# Designing a nanobody against a BPSL0761 family protein

The target is a BPSL0761 family protein from Pseudomonas tohonis.

Target sequence: MTMPNERTRSVIQTAVFLKQLSRMGDLPASIQSEATRLLRHFPSAEEIYDLGRFEEYLENSVSSEPNRELRIHLHNRMFSSS

Starting nanobody, numbered sequentially along the chain rather than by an antibody scheme: QVQLQESGGGLVQPGGSLRLSCTASESIYSIFSMGWYRQISGKERELVARILILLGKTDYSDSVKGRFTITRDNTKNTVYLQMNSLKRGDTAVYYCNAIDPYTREDSDIWGQGTQVTVSS

Co-folded model of the target and the binder:
């Protein structure tokens, strides 16, 4: 089972890993270019933490949410604020 | 933003050793690299040693290879520079640097510097 902080760390470290691959001159050019392409639109740490803060805020409101499927989602956060 | 605190500088005789430490104010798991640059009086800041935080790959200037070793301790958010066989030419202000990709653009983060003086 993946906890929100574990998922957040994984996404952030994936971006760091792709950035390292894109800058390692001893790798095949195809790997460097694919890493660069994937990074172009990959979320930044700032963006993922913002999603975590949003989910944490909404989780504090779960008892007042009338929609059942949304309540289930709010109890099962994907990301963390830190 | 991550802040860096260096320590371990000082006065040492030629052939001696020092260990520099650089501690980040936050977890370094998302930091691309940390390392040291030095500024010899009258010259521009130059790379000494660098470590990629995830992969642990190190990079050294030719002038320090075999004498200096950079290591990391992620549990303490700290990197260390072990400086052995020091020479008078190693006298400089040593600055810790971190590359933080918190946004899509990398941020260079610098410590305030620590003086290393090699003199008899």
């Amino acid at each position: 089972m993946t906890m929100p902080n574990e998922r957040t760390r994984s996404v952030i470290q994936t971006a760091v890993f792709l950035k390292q691959l894109s800058r390692m001159g001893d790798l095949p050019a195809s790997i460097q270019s694919e890493a660069t392409r994937l990074l172009r639109h990959f979320p930044s740490a700032e963006e993922i933490y913002d999603l975590g803060r949003f989910e944490e805020y909404l989780e504090n409101s779960v008892s007042s949410e009338p929609n059942r499927e949304l309540r289930i989602h709010l109890h099962n956060r994907m990301f963390s604020s830190s | 933003q991550v802040q860096l605190q260096e320590s371990g500088g000082g006065l040492v005789q030629p052939g001696g050793s020092l260990r520099l430490s650089c501690t980040a104010s936050e977890s370094i798991y998302s930091i691309f690299s940390m390392g040291w640059y030095r500024q010899i009086s009258g010259k521009e800041r130059e790379l000494v040693a660098r470590i990629l935080i995830l992969l642990g790959k190190t990079d050294y200037s030719d002038s320090v290879k075999g004498r200096f070793t950079i290591t990391r301790d992620n549990t303490k958010n700290t990197v260390y520079l072990q400086m052995n066989s020091l020479k008078r030419g190693d006298t400089a202000v040593y600055y810790c640097n971190a590359i933080d990709p918190y946004t899509r653009e990398d941020s260079d983060i610098w410590g305030q510097g620590t003086q290393v003086t090699v003199s008899s």

All structures and binding changes described here are computer predictions, with nothing measured in the lab.

## The loops facing the target's K19 to M24

Q: Is the interaction with the target likely to be reinforced by F32Y in the binder's CDR1?

A: Yes, likely reinforced, and this becomes the working design. F32 lies against the target's K19 and Q20, with a backbone hydrogen bond to Q20. Tyrosine keeps all of that and also reaches R23, while the binder's R104 gains a backbone hydrogen bond involving the target's K19. A ring with a polar tip plausibly suits these long, polar side chains.

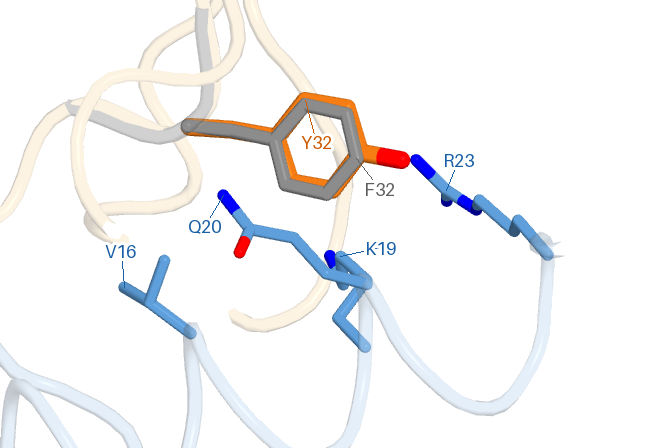
F32Y beside the target's V16, K19, Q20 and R23, with the old side chain gray, the new one orange and target residues blue. Dashes in these pictures mark polar contacts in a single prediction; the text goes by what most predictions agree on, which may be fewer bonds.

Q: What about K57P in CDR2? Is it worth making?

A: Probably not; binding is predicted to fall. K57 rests against the target's M24, whereas proline makes no steady contact, and the binder's Y32 loses its backbone hydrogen bond to Q20. Proline restricts the backbone and may shift the fit in this design. K57 stays.

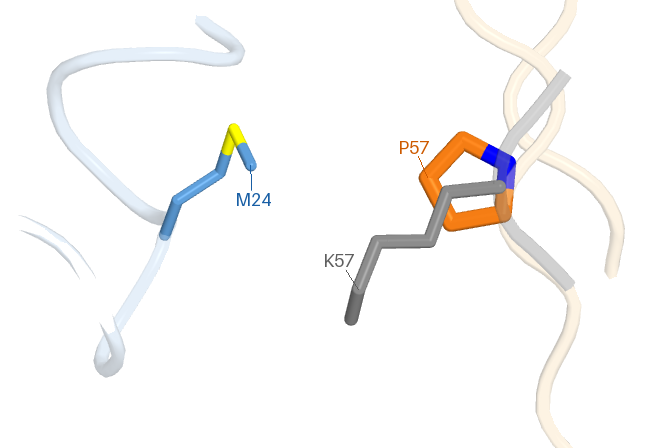
K57P with the target's M24.

Q: Following P101T in CDR3, how does the binder compare with the working design?

A: It is predicted to bind better, so T101 joins Y32 in the working design. Proline only grazes the target's V16 and K19, but threonine settles against K19. The binder's L55 gains contact with M24 and a backbone hydrogen bond to Q20, while its Y29 gives up hydrogen bonds to Q13 and Y49. Changes across all three loops suggest that the binder seats itself a little differently.

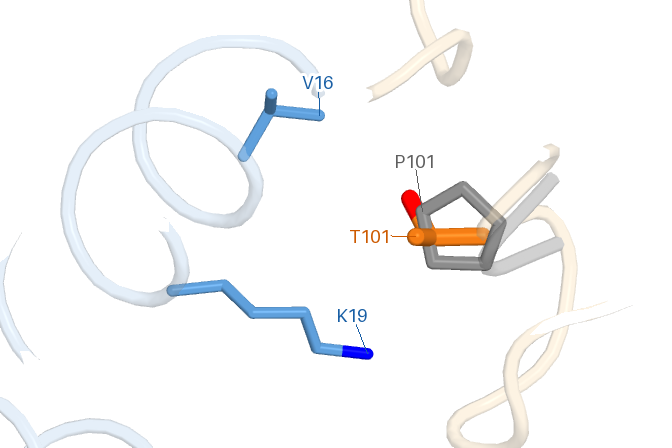
P101T with the target's V16 and K19.

## CDR1 along the helix from R9 to R23

Q: Is S30L likely to strengthen the interaction?

A: No, it is likely to undermine it, and S30 stays. Serine skims the target's I12, V16 and A45, and the greasier leucine does no more than skim I12, V16 and Y49. In CDR2, L54 loses the target's Q13 and L55 loses M24. Leucine seems to find no snug seat, though these contacts do not clearly explain the drop.

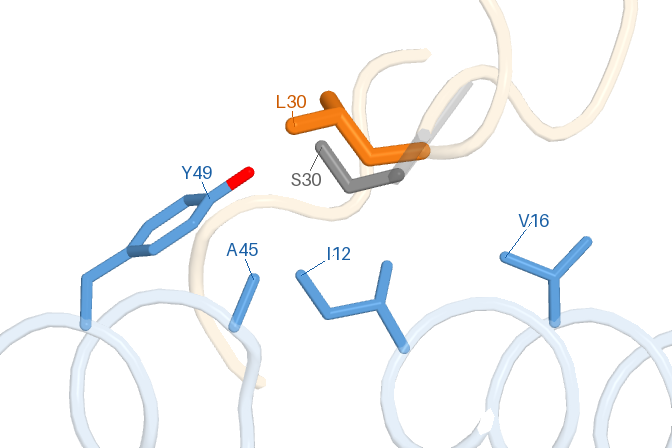
S30L with the target's I12, V16, A45 and Y49.

Q: Would I31V, next along the loop, be worthwhile?

A: Not for binding; no change is expected. Isoleucine and valine both just brush the target's V16, so the carbon removed probably does little at the interface. The working design keeps I31.

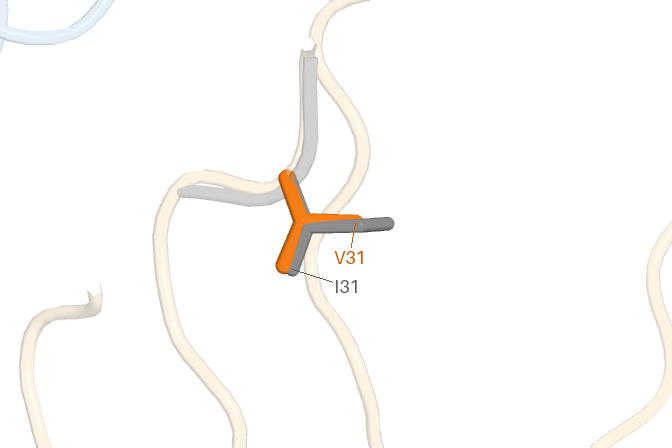
I31V, with no target residue close enough to be drawn.

Q: With Y32S, how does the binder measure up to the working design?

A: It is predicted to bind worse, so Y32 stays. Serine keeps the backbone hydrogen bond to the target's Q20 but loses the ring's contacts with K19, Q20 and R23. The backbone hydrogen bond between the binder's R104 and K19 also goes. Since serine has a hydroxyl too, tyrosine's value probably depends on its ring and reach.

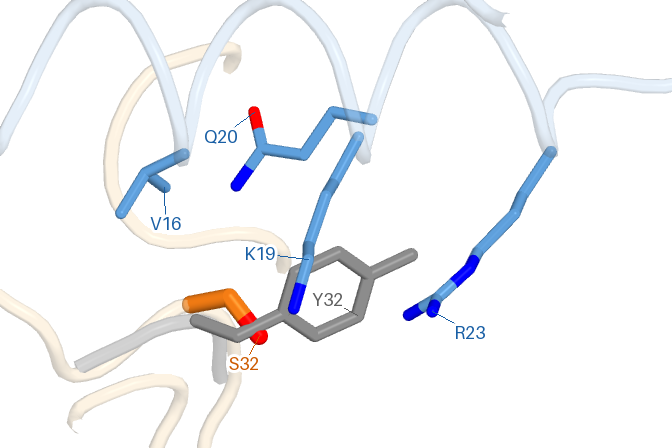
Y32S with the target's V16, K19, Q20 and R23.

Q: Is Y29H likely to reinforce the interaction?

A: No, binding is likely left as is. Y29 lies across the target's R9, I12 and Q13, and the smaller histidine ring keeps the first two. Contact with Q13 appears dispensable here. Y29 is retained.

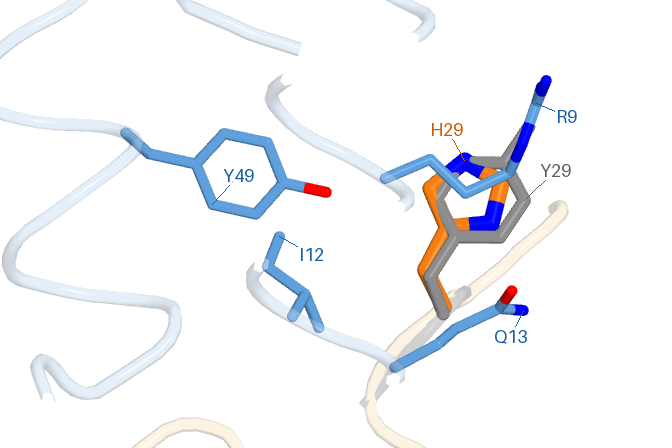
Y29H with the target's R9, I12, Q13 and Y49.

## CDR2 and CDR3 on the helices and adjoining loops

Q: Is K57P worth making now that the binder carries T101?

A: Not for binding; this time no change is expected. In the working design, K57 has only glancing contact with the target's M24 and D26, while proline sits against M24 and the binder's Y32 keeps its hydrogen bond. The same edit can evidently fare differently once another loop has changed. K57 remains.

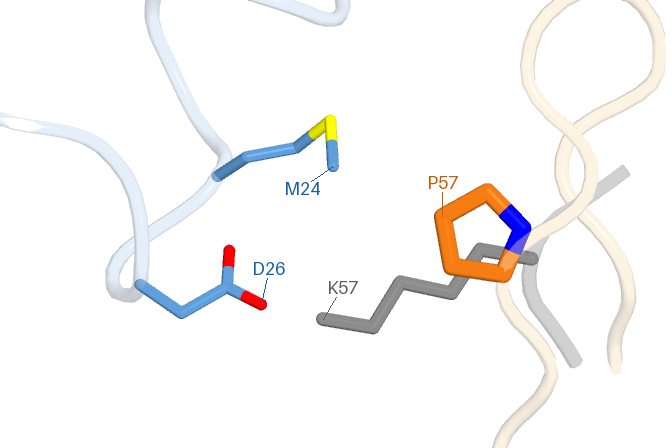
K57P with the target's M24 and D26.

Q: After Y102F in CDR3, how does binding compare with the working design?

A: It is predicted to be comparable. Both rings lie against the target's A45, E46 and Y49, and both residues hydrogen-bond to A45 and E46 from backbone to backbone. The hydroxyl seems to add little at this position. Y102 is kept.

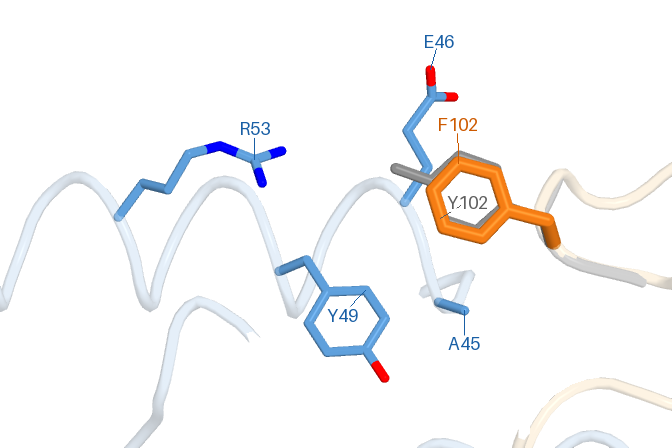
Y102F with the target's A45, E46, Y49 and R53.

Q: Is the interaction likely to be reinforced by D106R, also in CDR3?

A: No, likely undermined. D106 forms salt bridges with the target's K19 and R23. Arginine still touches K19, but loses both bridges and brings a positive charge close to R23, which also parts from the binder's Y32. Lost attraction and added repulsion could both contribute. D106 stays.

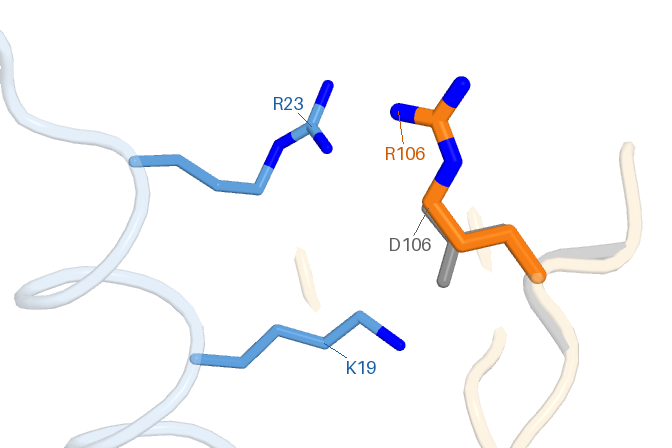
D106R with the target's K19 and R23.

Q: How about L54T in CDR2? Is it worth it?

A: Not for binding, which is expected to hold steady. Leucine covers the target's Q13, V16 and F17, while the shorter, more polar threonine reaches only V16. The contacts alone do not explain why giving up two of these partners costs so little. L54 is retained.

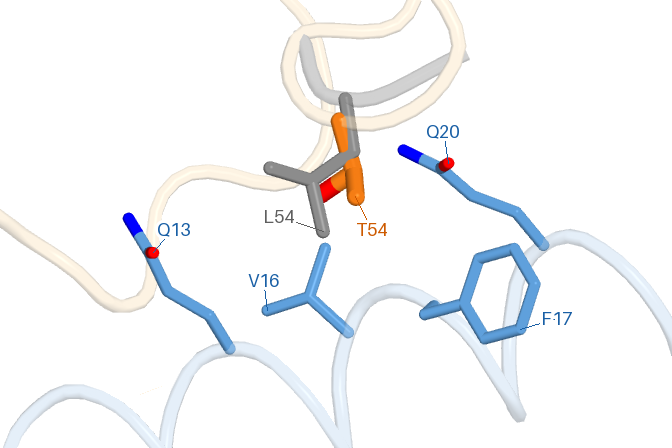
L54T with the target's Q13, V16, F17 and Q20.

## Around the target's helical face

Q: Following S30Y in CDR1, how does the binder compare with the working design?

A: It is predicted to bind comparably. Where serine makes only light contact, tyrosine presses against the target's I12, A45 and Y49, although the binder's L55 loses M24. The gain and loss may cancel. As this larger residue is tolerated, size alone cannot explain the result with leucine. S30 stays.

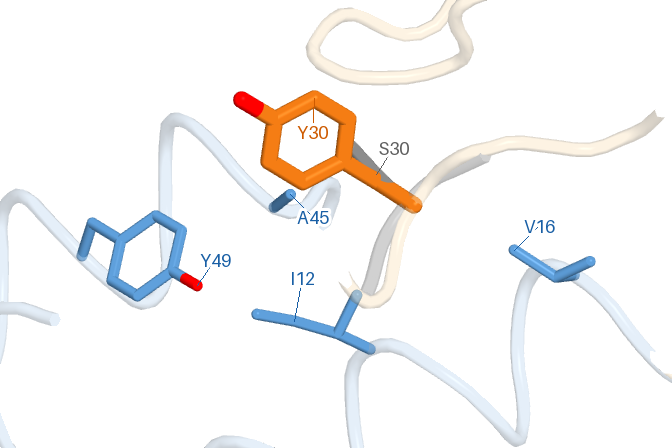
S30Y with the target's I12, V16, A45 and Y49.

Q: Is D106S likely to strengthen the hold on the target?

A: No, it is likely to weaken it. Serine replaces the salt bridges to the target's K19 and R23 with a hydrogen bond to K19, and the binder's Y32 again loses R23. Serine brings no repulsion, so losing the negative charge appears to be costly in itself. D106 is kept.

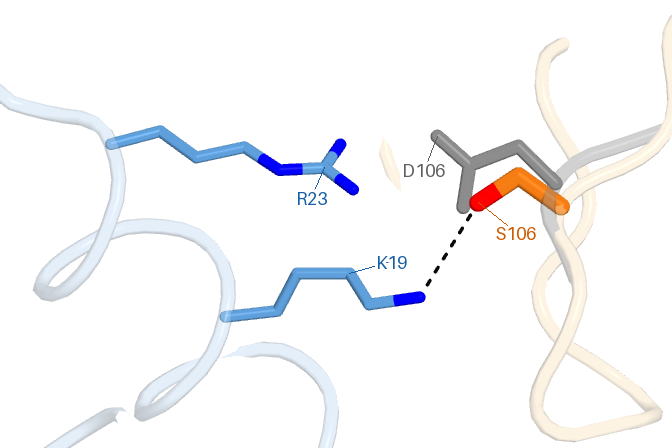
D106S with the target's K19 and R23.

Q: Would K57R be worth adding to the binder?

A: Not for binding; no change is expected. Arginine turns lysine's faint contacts into packing against the target's M24 and a salt bridge with D26. One possible reason this brings no gain is that water competes well for charges at the edge of an interface. K57 remains.

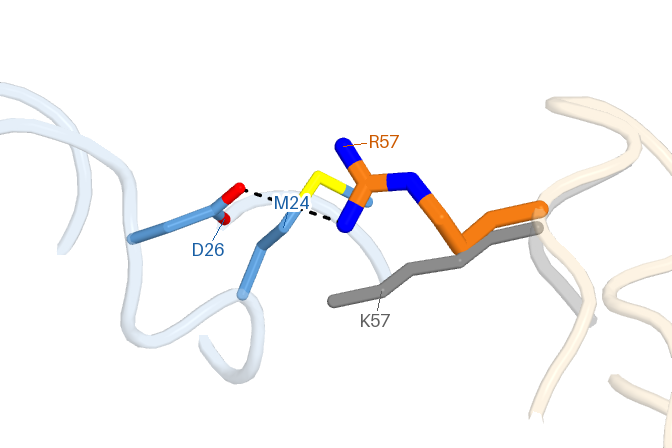
K57R with the target's M24 and D26.

Q: With Y29V, how does binding compare with the working design?

A: It is predicted to be about the same. Valine, though much smaller, touches the same target residues as tyrosine: R9, I12 and Q13. Together with histidine, this suggests that modest coverage of the patch is enough and no ring is required. Y29 stays.

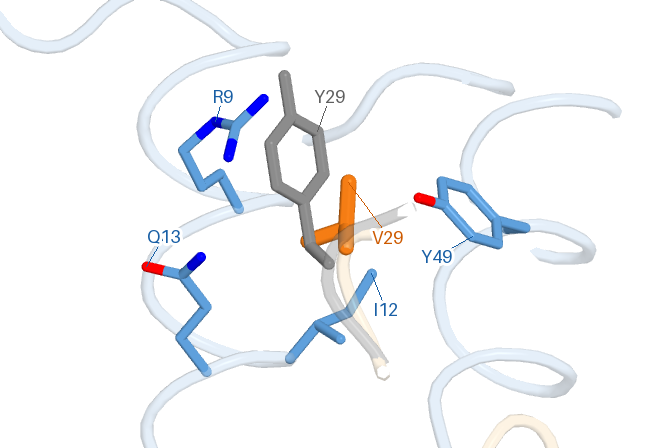
Y29V with the target's R9, I12, Q13 and Y49.

Q: Is the interaction likely to be reinforced by Y102A?

A: No, likely undermined. Alanine preserves the backbone hydrogen bonds with the target's A45 and E46 but loses the packing against them and Y49. The backbone hydrogen bond between the binder's R104 and the target's K19 disappears too. Since phenylalanine is tolerated, the ring is probably what matters. Y102 is kept.

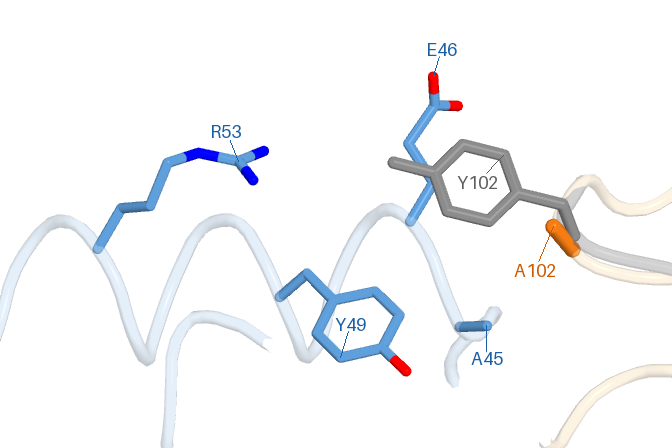
Y102A with the target's A45, E46, Y49 and R53.

Q: What about D106T? Is that one worthwhile?

A: Probably not; binding is predicted to fall. Threonine leans on the target's K19 but forms neither of aspartate's salt bridges. The binder's Y32 loses R23, and its R104 loses the backbone hydrogen bond involving K19. All three replacements point to a need for negative charge here, and D106 stays.

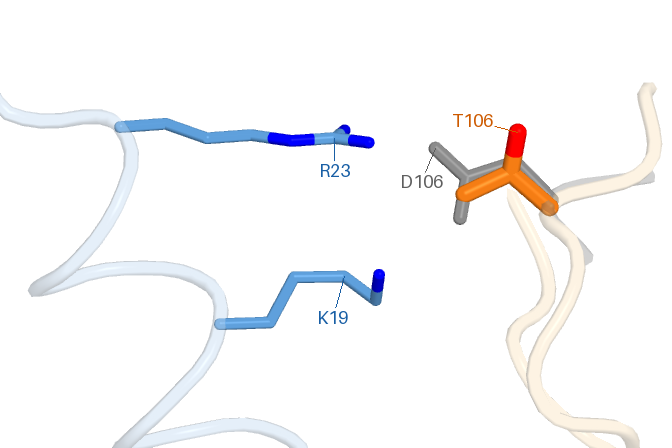
D106T with the target's K19 and R23.

Q: Following L52T in CDR2, how does the binder compare with the working design?

A: It is predicted to bind comparably. Threonine keeps leucine's contact with the target's Q20 and adds a hydrogen bond to it. However, the binder's Y32 loses its own backbone hydrogen bond to Q20, and L55 loses M24, so the changes may offset one another. L52 is retained.

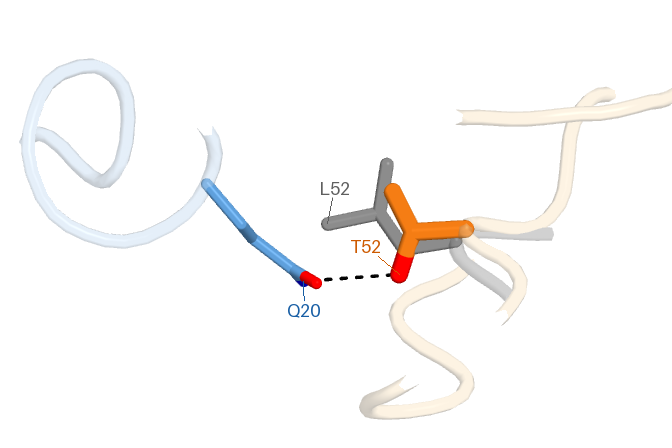
L52T with the target's Q20.

## What this target wants from a binder

The best design carries F32Y and P101T. It is predicted to bind far better than the starting nanobody, with moderate confidence in the modelled interface.

Final sequence: QVQLQESGGGLVQPGGSLRLSCTASESIYSIYSMGWYRQISGKERELVARILILLGKTDYSDSVKGRFTITRDNTKNTVYLQMNSLKRGDTAVYYCNAIDTYTREDSDIWGQGTQVTVSS

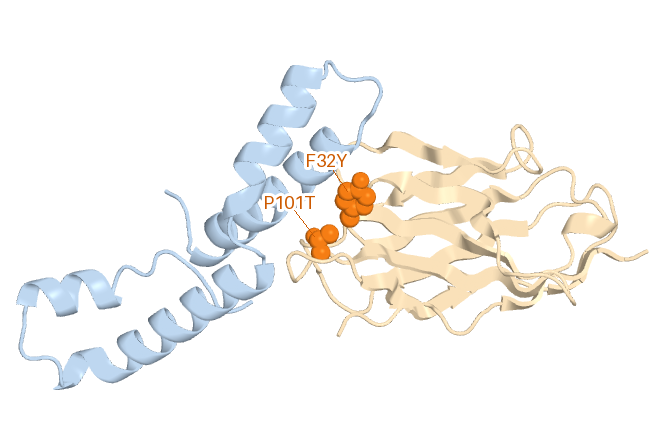
The whole final complex, with the target pale blue, the binder pale orange and the side chains that differ from the start as orange spheres.

The predictions favor a binder built around the target's K19, Q20 and R23. They call for an aromatic ring at binder position 32, with tyrosine ahead of phenylalanine, for threonine over proline at 101, and for aspartate at 106 to pair with both positive charges. A second ring at 102, either tyrosine or phenylalanine, covers the target's A45, E46 and Y49.

The binder's R104 pairs with the target's E47 and hydrogen-bonds to the backbone of F42, while its L55 lies against F17, Q20 and M24. Neither is edited, so their importance is inferred only from contacts. Binder positions 29, 31, 52 and 54 accept the substitutions tried with no predicted gain, as does 57 once T101 is present.

The predictions argue against shrinking the rings at 32 and 102 to small side chains, putting a neutral or positive residue at 106, or placing leucine at 30. They also give little reason to chase extra contacts for their own sake, since new packing at 30 and a new salt bridge at 57 both leave modelled binding about where it was.